# Side-chain swaps in a minibinder for ribosomal protein uL24

The target is large ribosomal subunit protein uL24 from Actinomycetota.

Target sequence: MQRVKRNDTVRVISGKDAGKEGRVVNVYLARDRVMVEGVNRVTKHQKRQRTRAGGQEGGLIHEEAPIHLSNVMPVCPSCGKPARVGTKVIDGKRVRFCRKCDSEF

Starting binder sequence: SEFERVLREASRAFREAMADPSVSEMRSMVVGTRVLSSAIESGAYRGDEDALFDRFDREAERAADEILRERRAAQ

A model of the two together, with the target as the first chain:
Amino acid sequence: MQRVKRNDTVRVISGKDAGKEGRVVNVYLARDRVMVEGVNRVTKHQKRQRTRAGGQEGGLIHEEAPIHLSNVMPVCPSCGKPARVGTKVIDGKRVRFCRKCDSEF
Amino acid sequence: SEFERVLREASRAFREAMADPSVSEMRSMVVGTRVLSSAIESGAYRGDEDALFDRFDREAERAADEILRERRAAQ
Repeated sequence: MQRVKRNDTVRVISGKDAGKEGRVVNVYLARDRVMVEGVNRVTKHQKRQRTRAGGQEGGLIHEEAPIHLSNVMPVCPSCGKPARVGTKVIDGKRVRFCRKCDSEF
Repeated sequence: SEFERVLREASRAFREAMADPSVSEMRSMVVGTRVLSSAIESGAYRGDEDALFDRFDREAERAADEILRERRAAQ
């Protein structure tokens, strides 16, 4: 089961953005990456292109670049603290829970 | 369907980005998922979001592997 899912709040626990929290925009499991709002933002000057590679017309663009999954920890919505995630089976379904307060994610 | 329409749009944007060798695979994945996110935020897609992102992730991974394999073979 995924430790980090889309729309989780996560805290960055290492790297240049350590201490920041944000909402998970997407998880790229095959590449061990996660995109987090407000984290690892880059500003690129994108020139006008003959193709639409990169998705935007020329000018300055601001975007979040994905970071490695090992650099984040889920924040429990119930207790508000970064916590390790446990899994258990309830009514035949696997669920994630906060190991600090036992609330379901 | 809305699901198939949005998925097709995201896949197209992904493949357009992948067509430029200077754009990384990860960058192309981000481009594709931004199409999904925009459709959700605008209300153009109102279905199962997890299913949409999961399907795109799997399709994009397969397409990236194919494209990169073809590039290596052409070198």

All structures and binding effects here are computed, and none has been tested in the lab.

## A64->Y

Where does A64->Y land relative to the starting design, our first reference? Below it, in predicted binding. On binder helix 3, A64 only grazes the target's R31. With tyrosine there, the binder cannot be placed reliably, perhaps because the ring needs more room than this spot offers.

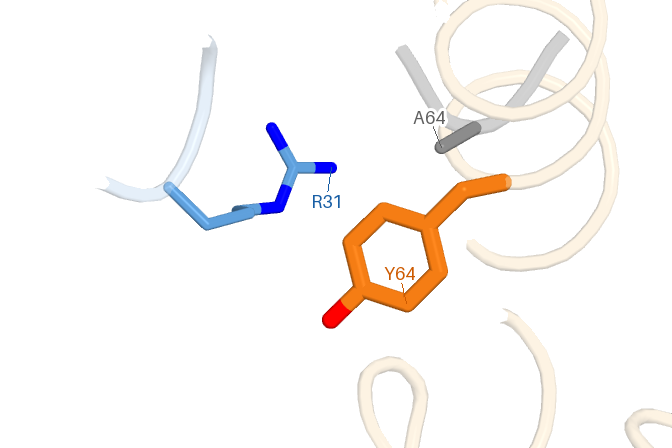
A64->Y near target R31, with the old side chain in gray, the new one in orange and the target in blue. Throughout, dashed lines are the polar contacts of just the one model drawn; the text follows the consensus of the predictions, so the two can differ.

## V31->H

What is V31->H expected to do to binding? Very little. Neither valine nor histidine makes lasting contact with the target from this helix 2 position, so the reference stays.

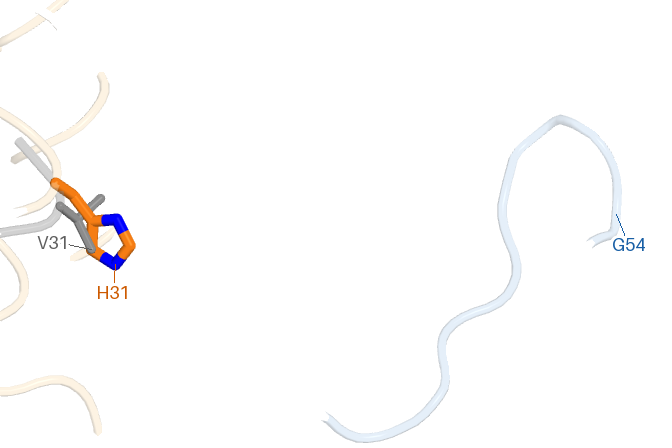
V31->H, shown with target G54.

## E61->V

Can we make E61->V without losing binding? Yes, predicted binding improves greatly, and this design becomes the reference. On helix 3, the glutamate rests against target A30 and forms a salt bridge with target R31. Valine gives up the charge pair but nestles against both residues. Alanine's methyl group and arginine's hydrocarbon stem probably make this patch a better home for a nonpolar side chain.

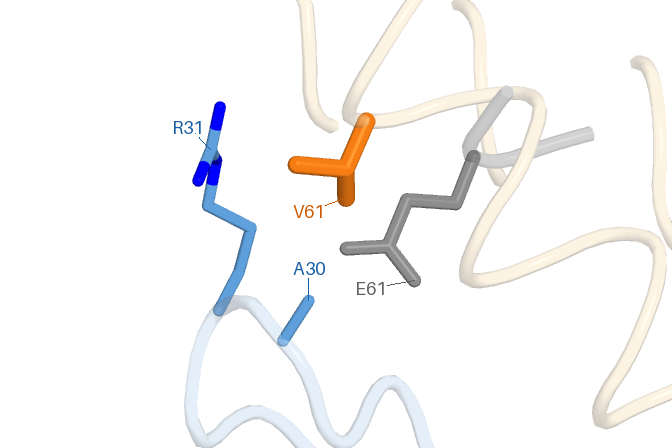
E61->V beside target A30 and R31.

## E49->V

How does E49->V compare with the new reference? It is predicted to be on par and is not kept. A salt bridge from helix 3 to target R6 dwindles to a glancing touch. Elsewhere, binder E25 settles against target R31, while binder D57 loses its hydrogen bond to the backbone of target A30. The bridge looks dispensable, possibly because binder D50 can also pair with R6.

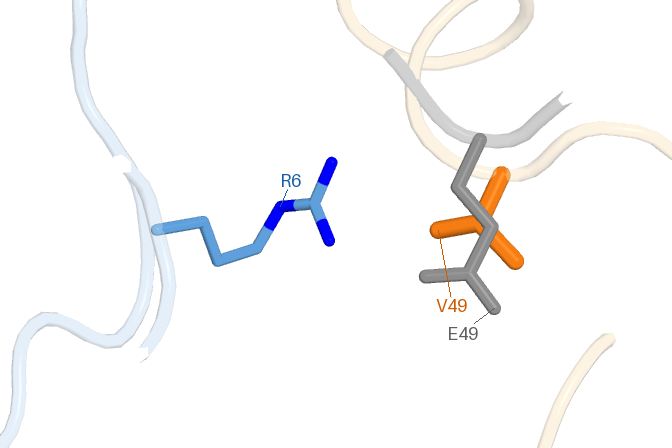
E49->V beside target R6.

## R34->H

What effect should we expect from R34->H? Essentially none, so arginine stays. Histidine loses the salt bridge from helix 2 to target E63 and finds no stable partner instead. Charge pairs often add little when water competes for both partners, which may be the case here.

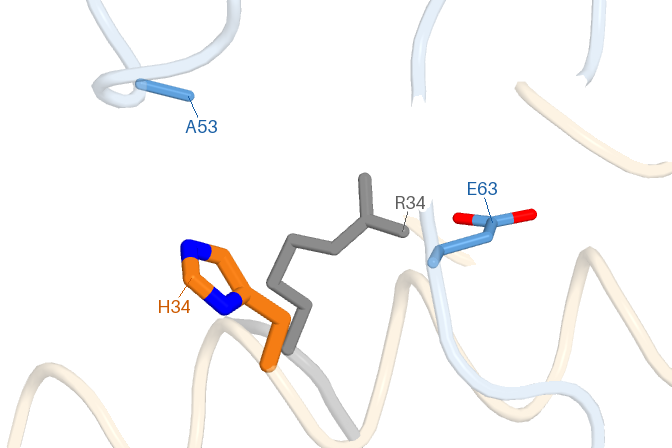
R34->H, shown with target A53 and E63.

## M29->W

Is M29->W a safe swap? No, binding likely drops, and the reference holds. The helix 2 methionine lies against target Y28, and tryptophan extends that contact to target A30 and R31. However, binder V61 loses its contacts with those two residues, and binder D57 loses its hydrogen bond to A30. The big ring seems to displace helix 3 from the patch.

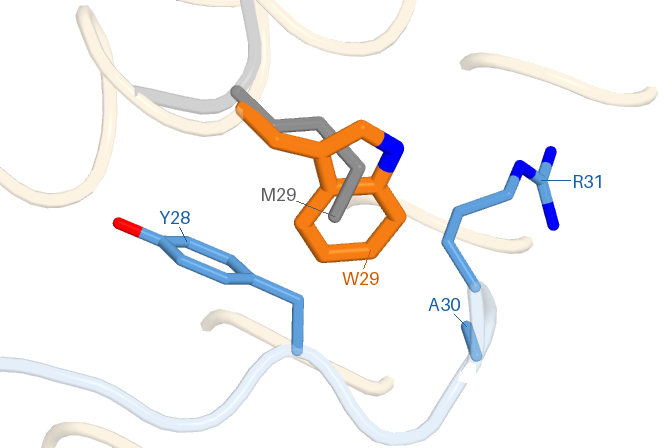
M29->W with target Y28, A30 and R31.

## T33->R/E49->V

Where does T33->R/E49->V rank? Far below the reference in predicted binding, with no dependable bound arrangement. In the reference, T33 on binder helix 2 sits against target N26 and Y28 and hydrogen-bonds to Y28, while binder E49 pairs with target R6. Since E49->V alone changes little, suspicion falls on the arginine, which is probably too long for threonine's niche.

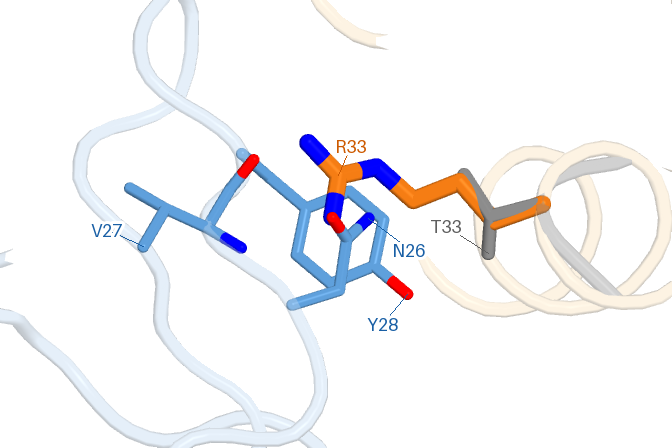
T33->R laid onto the earlier design's pose, with target N26, V27 and Y28.

## D50->G

How should D50->G affect binding? Hardly at all, by prediction, and it is not adopted. Glycine removes the other salt bridge from helix 3 to target R6 and offers no replacement. Apparently either acid can go on its own, though that says nothing about losing both.

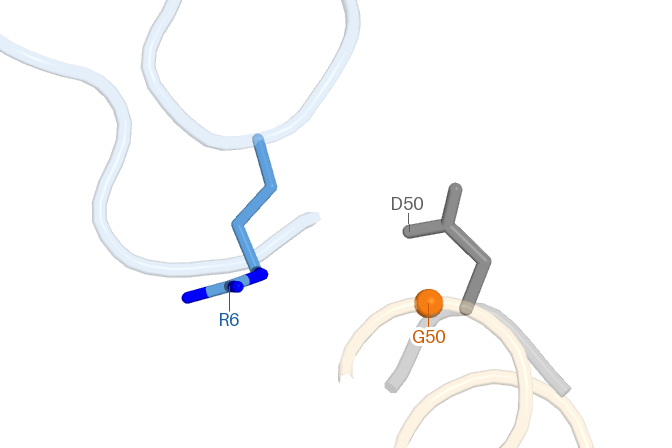
D50->G beside target R6.

## D57->Y

Can D57->Y go in without a cost? No, binding is predicted to fall sharply, so the swap is dropped. The short aspartate on helix 3 hydrogen-bonds to the backbone of target A30. With tyrosine, the binder's placement becomes uncertain, suggesting that a bulky ring does not fit so close to the target's main chain.

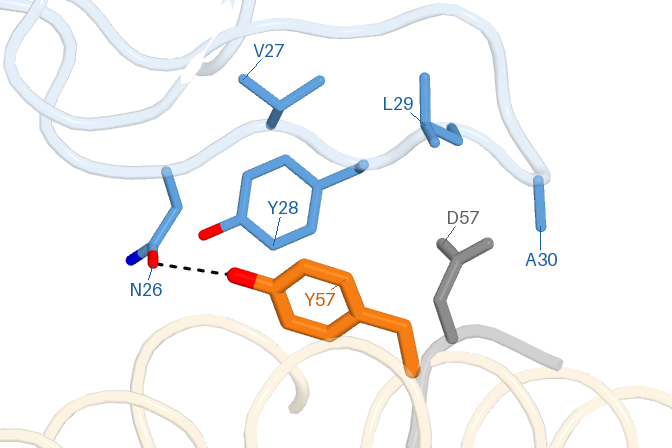
D57->Y with the target stretch from N26 to A30.

## E49->T

Where does E49->T stand against the reference? Level in predicted binding, so glutamate remains. Threonine replaces the salt bridge to target R6 with a hydrogen bond. As with valine, this helix 3 position seems not to need a charge.

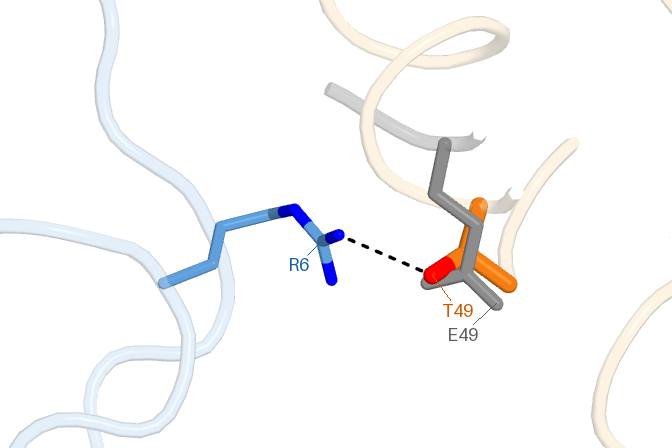
E49->T beside target R6.

## R34->H/F53->V

What is the expected effect of R34->H/F53->V? A large loss of binding, so neither swap is kept. Histidine again gives up the bridge to target E63, a change tolerated on its own. That points to F53 on binder helix 3, whose ring lies against target R6 and N26. Valine merely brushes N26, and likely lacks the reach and flat face needed to cover both.

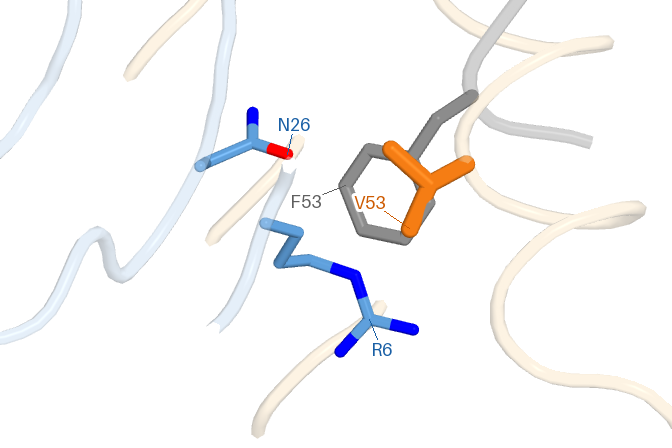
F53->V with target R6 and N26.

## S37->Q

Can we introduce S37->Q and preserve binding? Yes, binding is predicted to improve, making this the new reference. Serine has no consistent target partner, whereas the longer glutamine reaches from helix 2 to target V25.

Other contacts shift too. Binder M29 meets target R31, and binder D57 moves its hydrogen bond from target A30 to N26. Binder T33 and V61 lose their packing against target Y28 and R31, respectively. The gain may reflect both the added reach and this resettling.

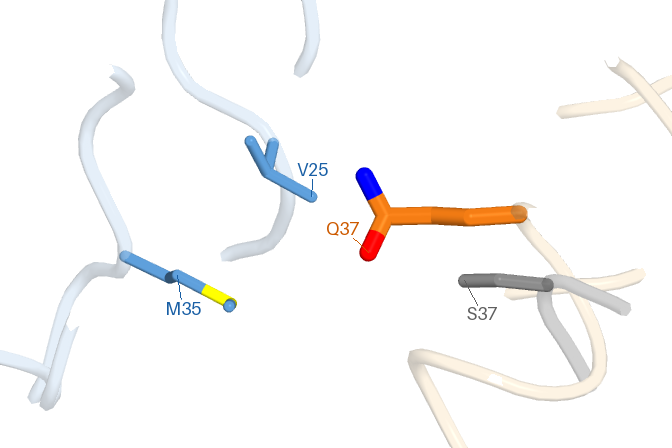
S37->Q with target V25 and M35.

## V61->L

Where does V61->L land? About even with the reference in predicted binding, so valine stays. Both side chains lean on target A30, although with leucine, binder M29 loses contact with target R31. Nonpolar character may matter more here than exact size.

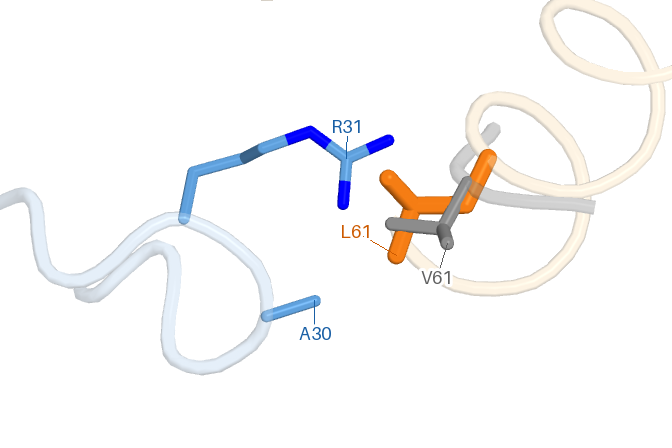
V61->L beside target A30 and R31.

## E25->Y/F53->W

What should E25->Y/F53->W do to binding? It is expected to weaken it greatly, and the pair is set aside. In the reference, E25 on binder helix 2 lies along target R31 and forms a salt bridge with it, while binder F53 covers target R6 and N26. The new design yields no trustworthy complex. The lost charge, the larger rings or both could be responsible, since neither swap is tested alone.

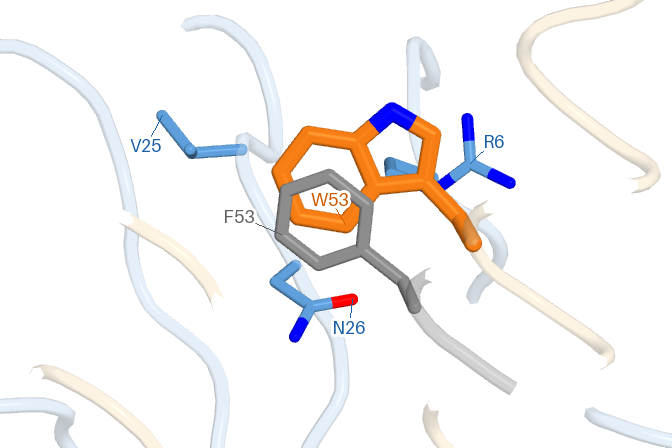
F53->W with target R6, V25 and N26.

## D57->N/A63->V

Is binding safe with D57->N/A63->V? Yes, it is predicted to improve, and both helix 3 swaps join the reference. Asparagine keeps the hydrogen bond to target N26 and adds one to the backbone of target V27. Binder T33 also gains packing and a hydrogen bond with N26.

Unlike a charged aspartate, an amide can donate hydrogen bonds as well as accept them, which may suit this target strand. Binder position 63 has no regular target contact before or after, but the swaps arrive together, so neither can claim the gain alone.

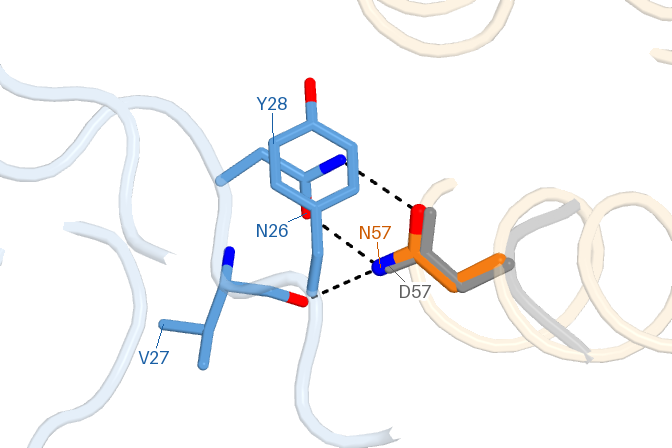
D57->N with target N26, V27 and Y28.

## V23->Y

How does V23->Y rank against this reference? It is a predicted tie and is not carried forward. The position lies in a binder loop, where neither side chain engages the target in a sustained way.

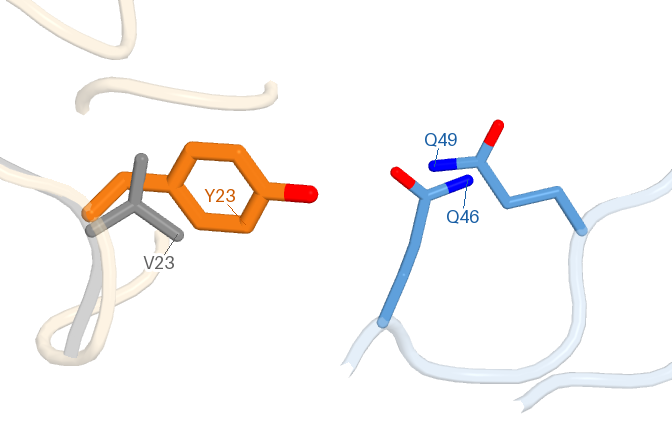
V23->Y, shown with target Q46 and Q49.

## E25->Q

What change in binding should E25->Q bring? A predicted decline, so glutamate stays. Glutamine is similar in size but neutral, and the salt bridge and packing with target R31 fade to a faint touch. Binder T33 also loses its packing against target N26. This charge seems worth keeping.

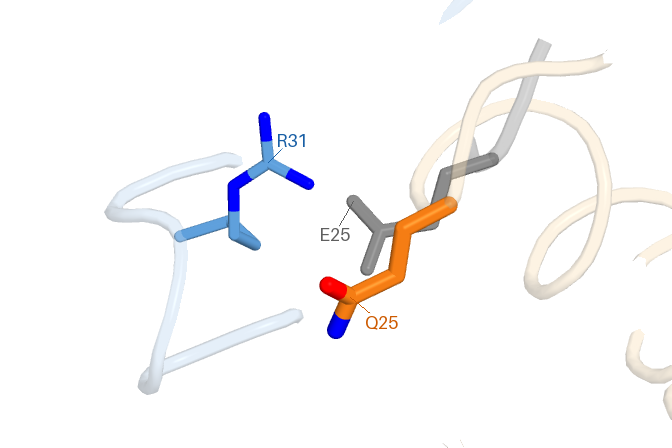
E25->Q beside target R31.

## What uL24 wants from a binder

The best design of the series carries S37->Q/D57->N/E61->V/A63->V. Its predicted binding is far better than the starting design's, and its interface is modeled with confidence.

Final binder sequence: SEFERVLREASRAFREAMADPSVSEMRSMVVGTRVLQSAIESGAYRGDEDALFDRFNREAVRVADEILRERRAAQ

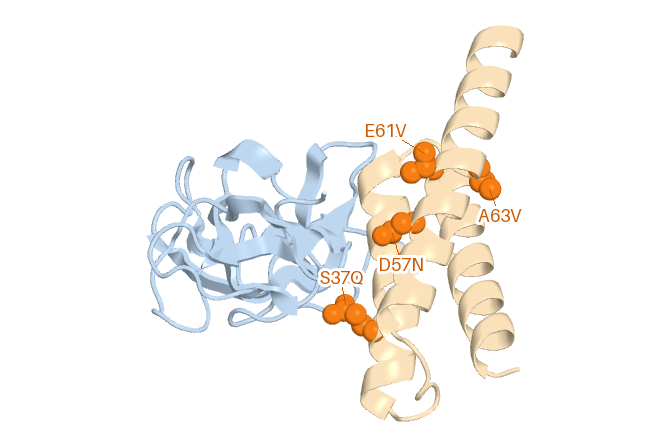
The final complex, with the target in pale blue, the binder in pale orange and side chains that differ from the start as orange spheres.

On helix 2, the predictions favor a nonpolar face, with binder M26, M29 and V30 together covering target Y28, M35 and P66, although M26 and V30 are never varied. Around that face, they favor an acid at 25 for target R31, a compact hydrogen-bonding residue at 33 for target N26 and Y28, and a glutamine at 37 to reach target V25.

On helix 3, they favor phenylalanine at 53 against target R6 and N26, and valine or leucine at 61 against target A30. Position 57 appears to need a short polar side chain, with asparagine doing best in the company of binder V63.

The modeled salt bridges from binder positions 34, 49 and 50 are individually expendable. The predictions argue against big rings at 29, 57 and 64, against neutralizing E25, and probably against arginine at 33 or shrinking F53.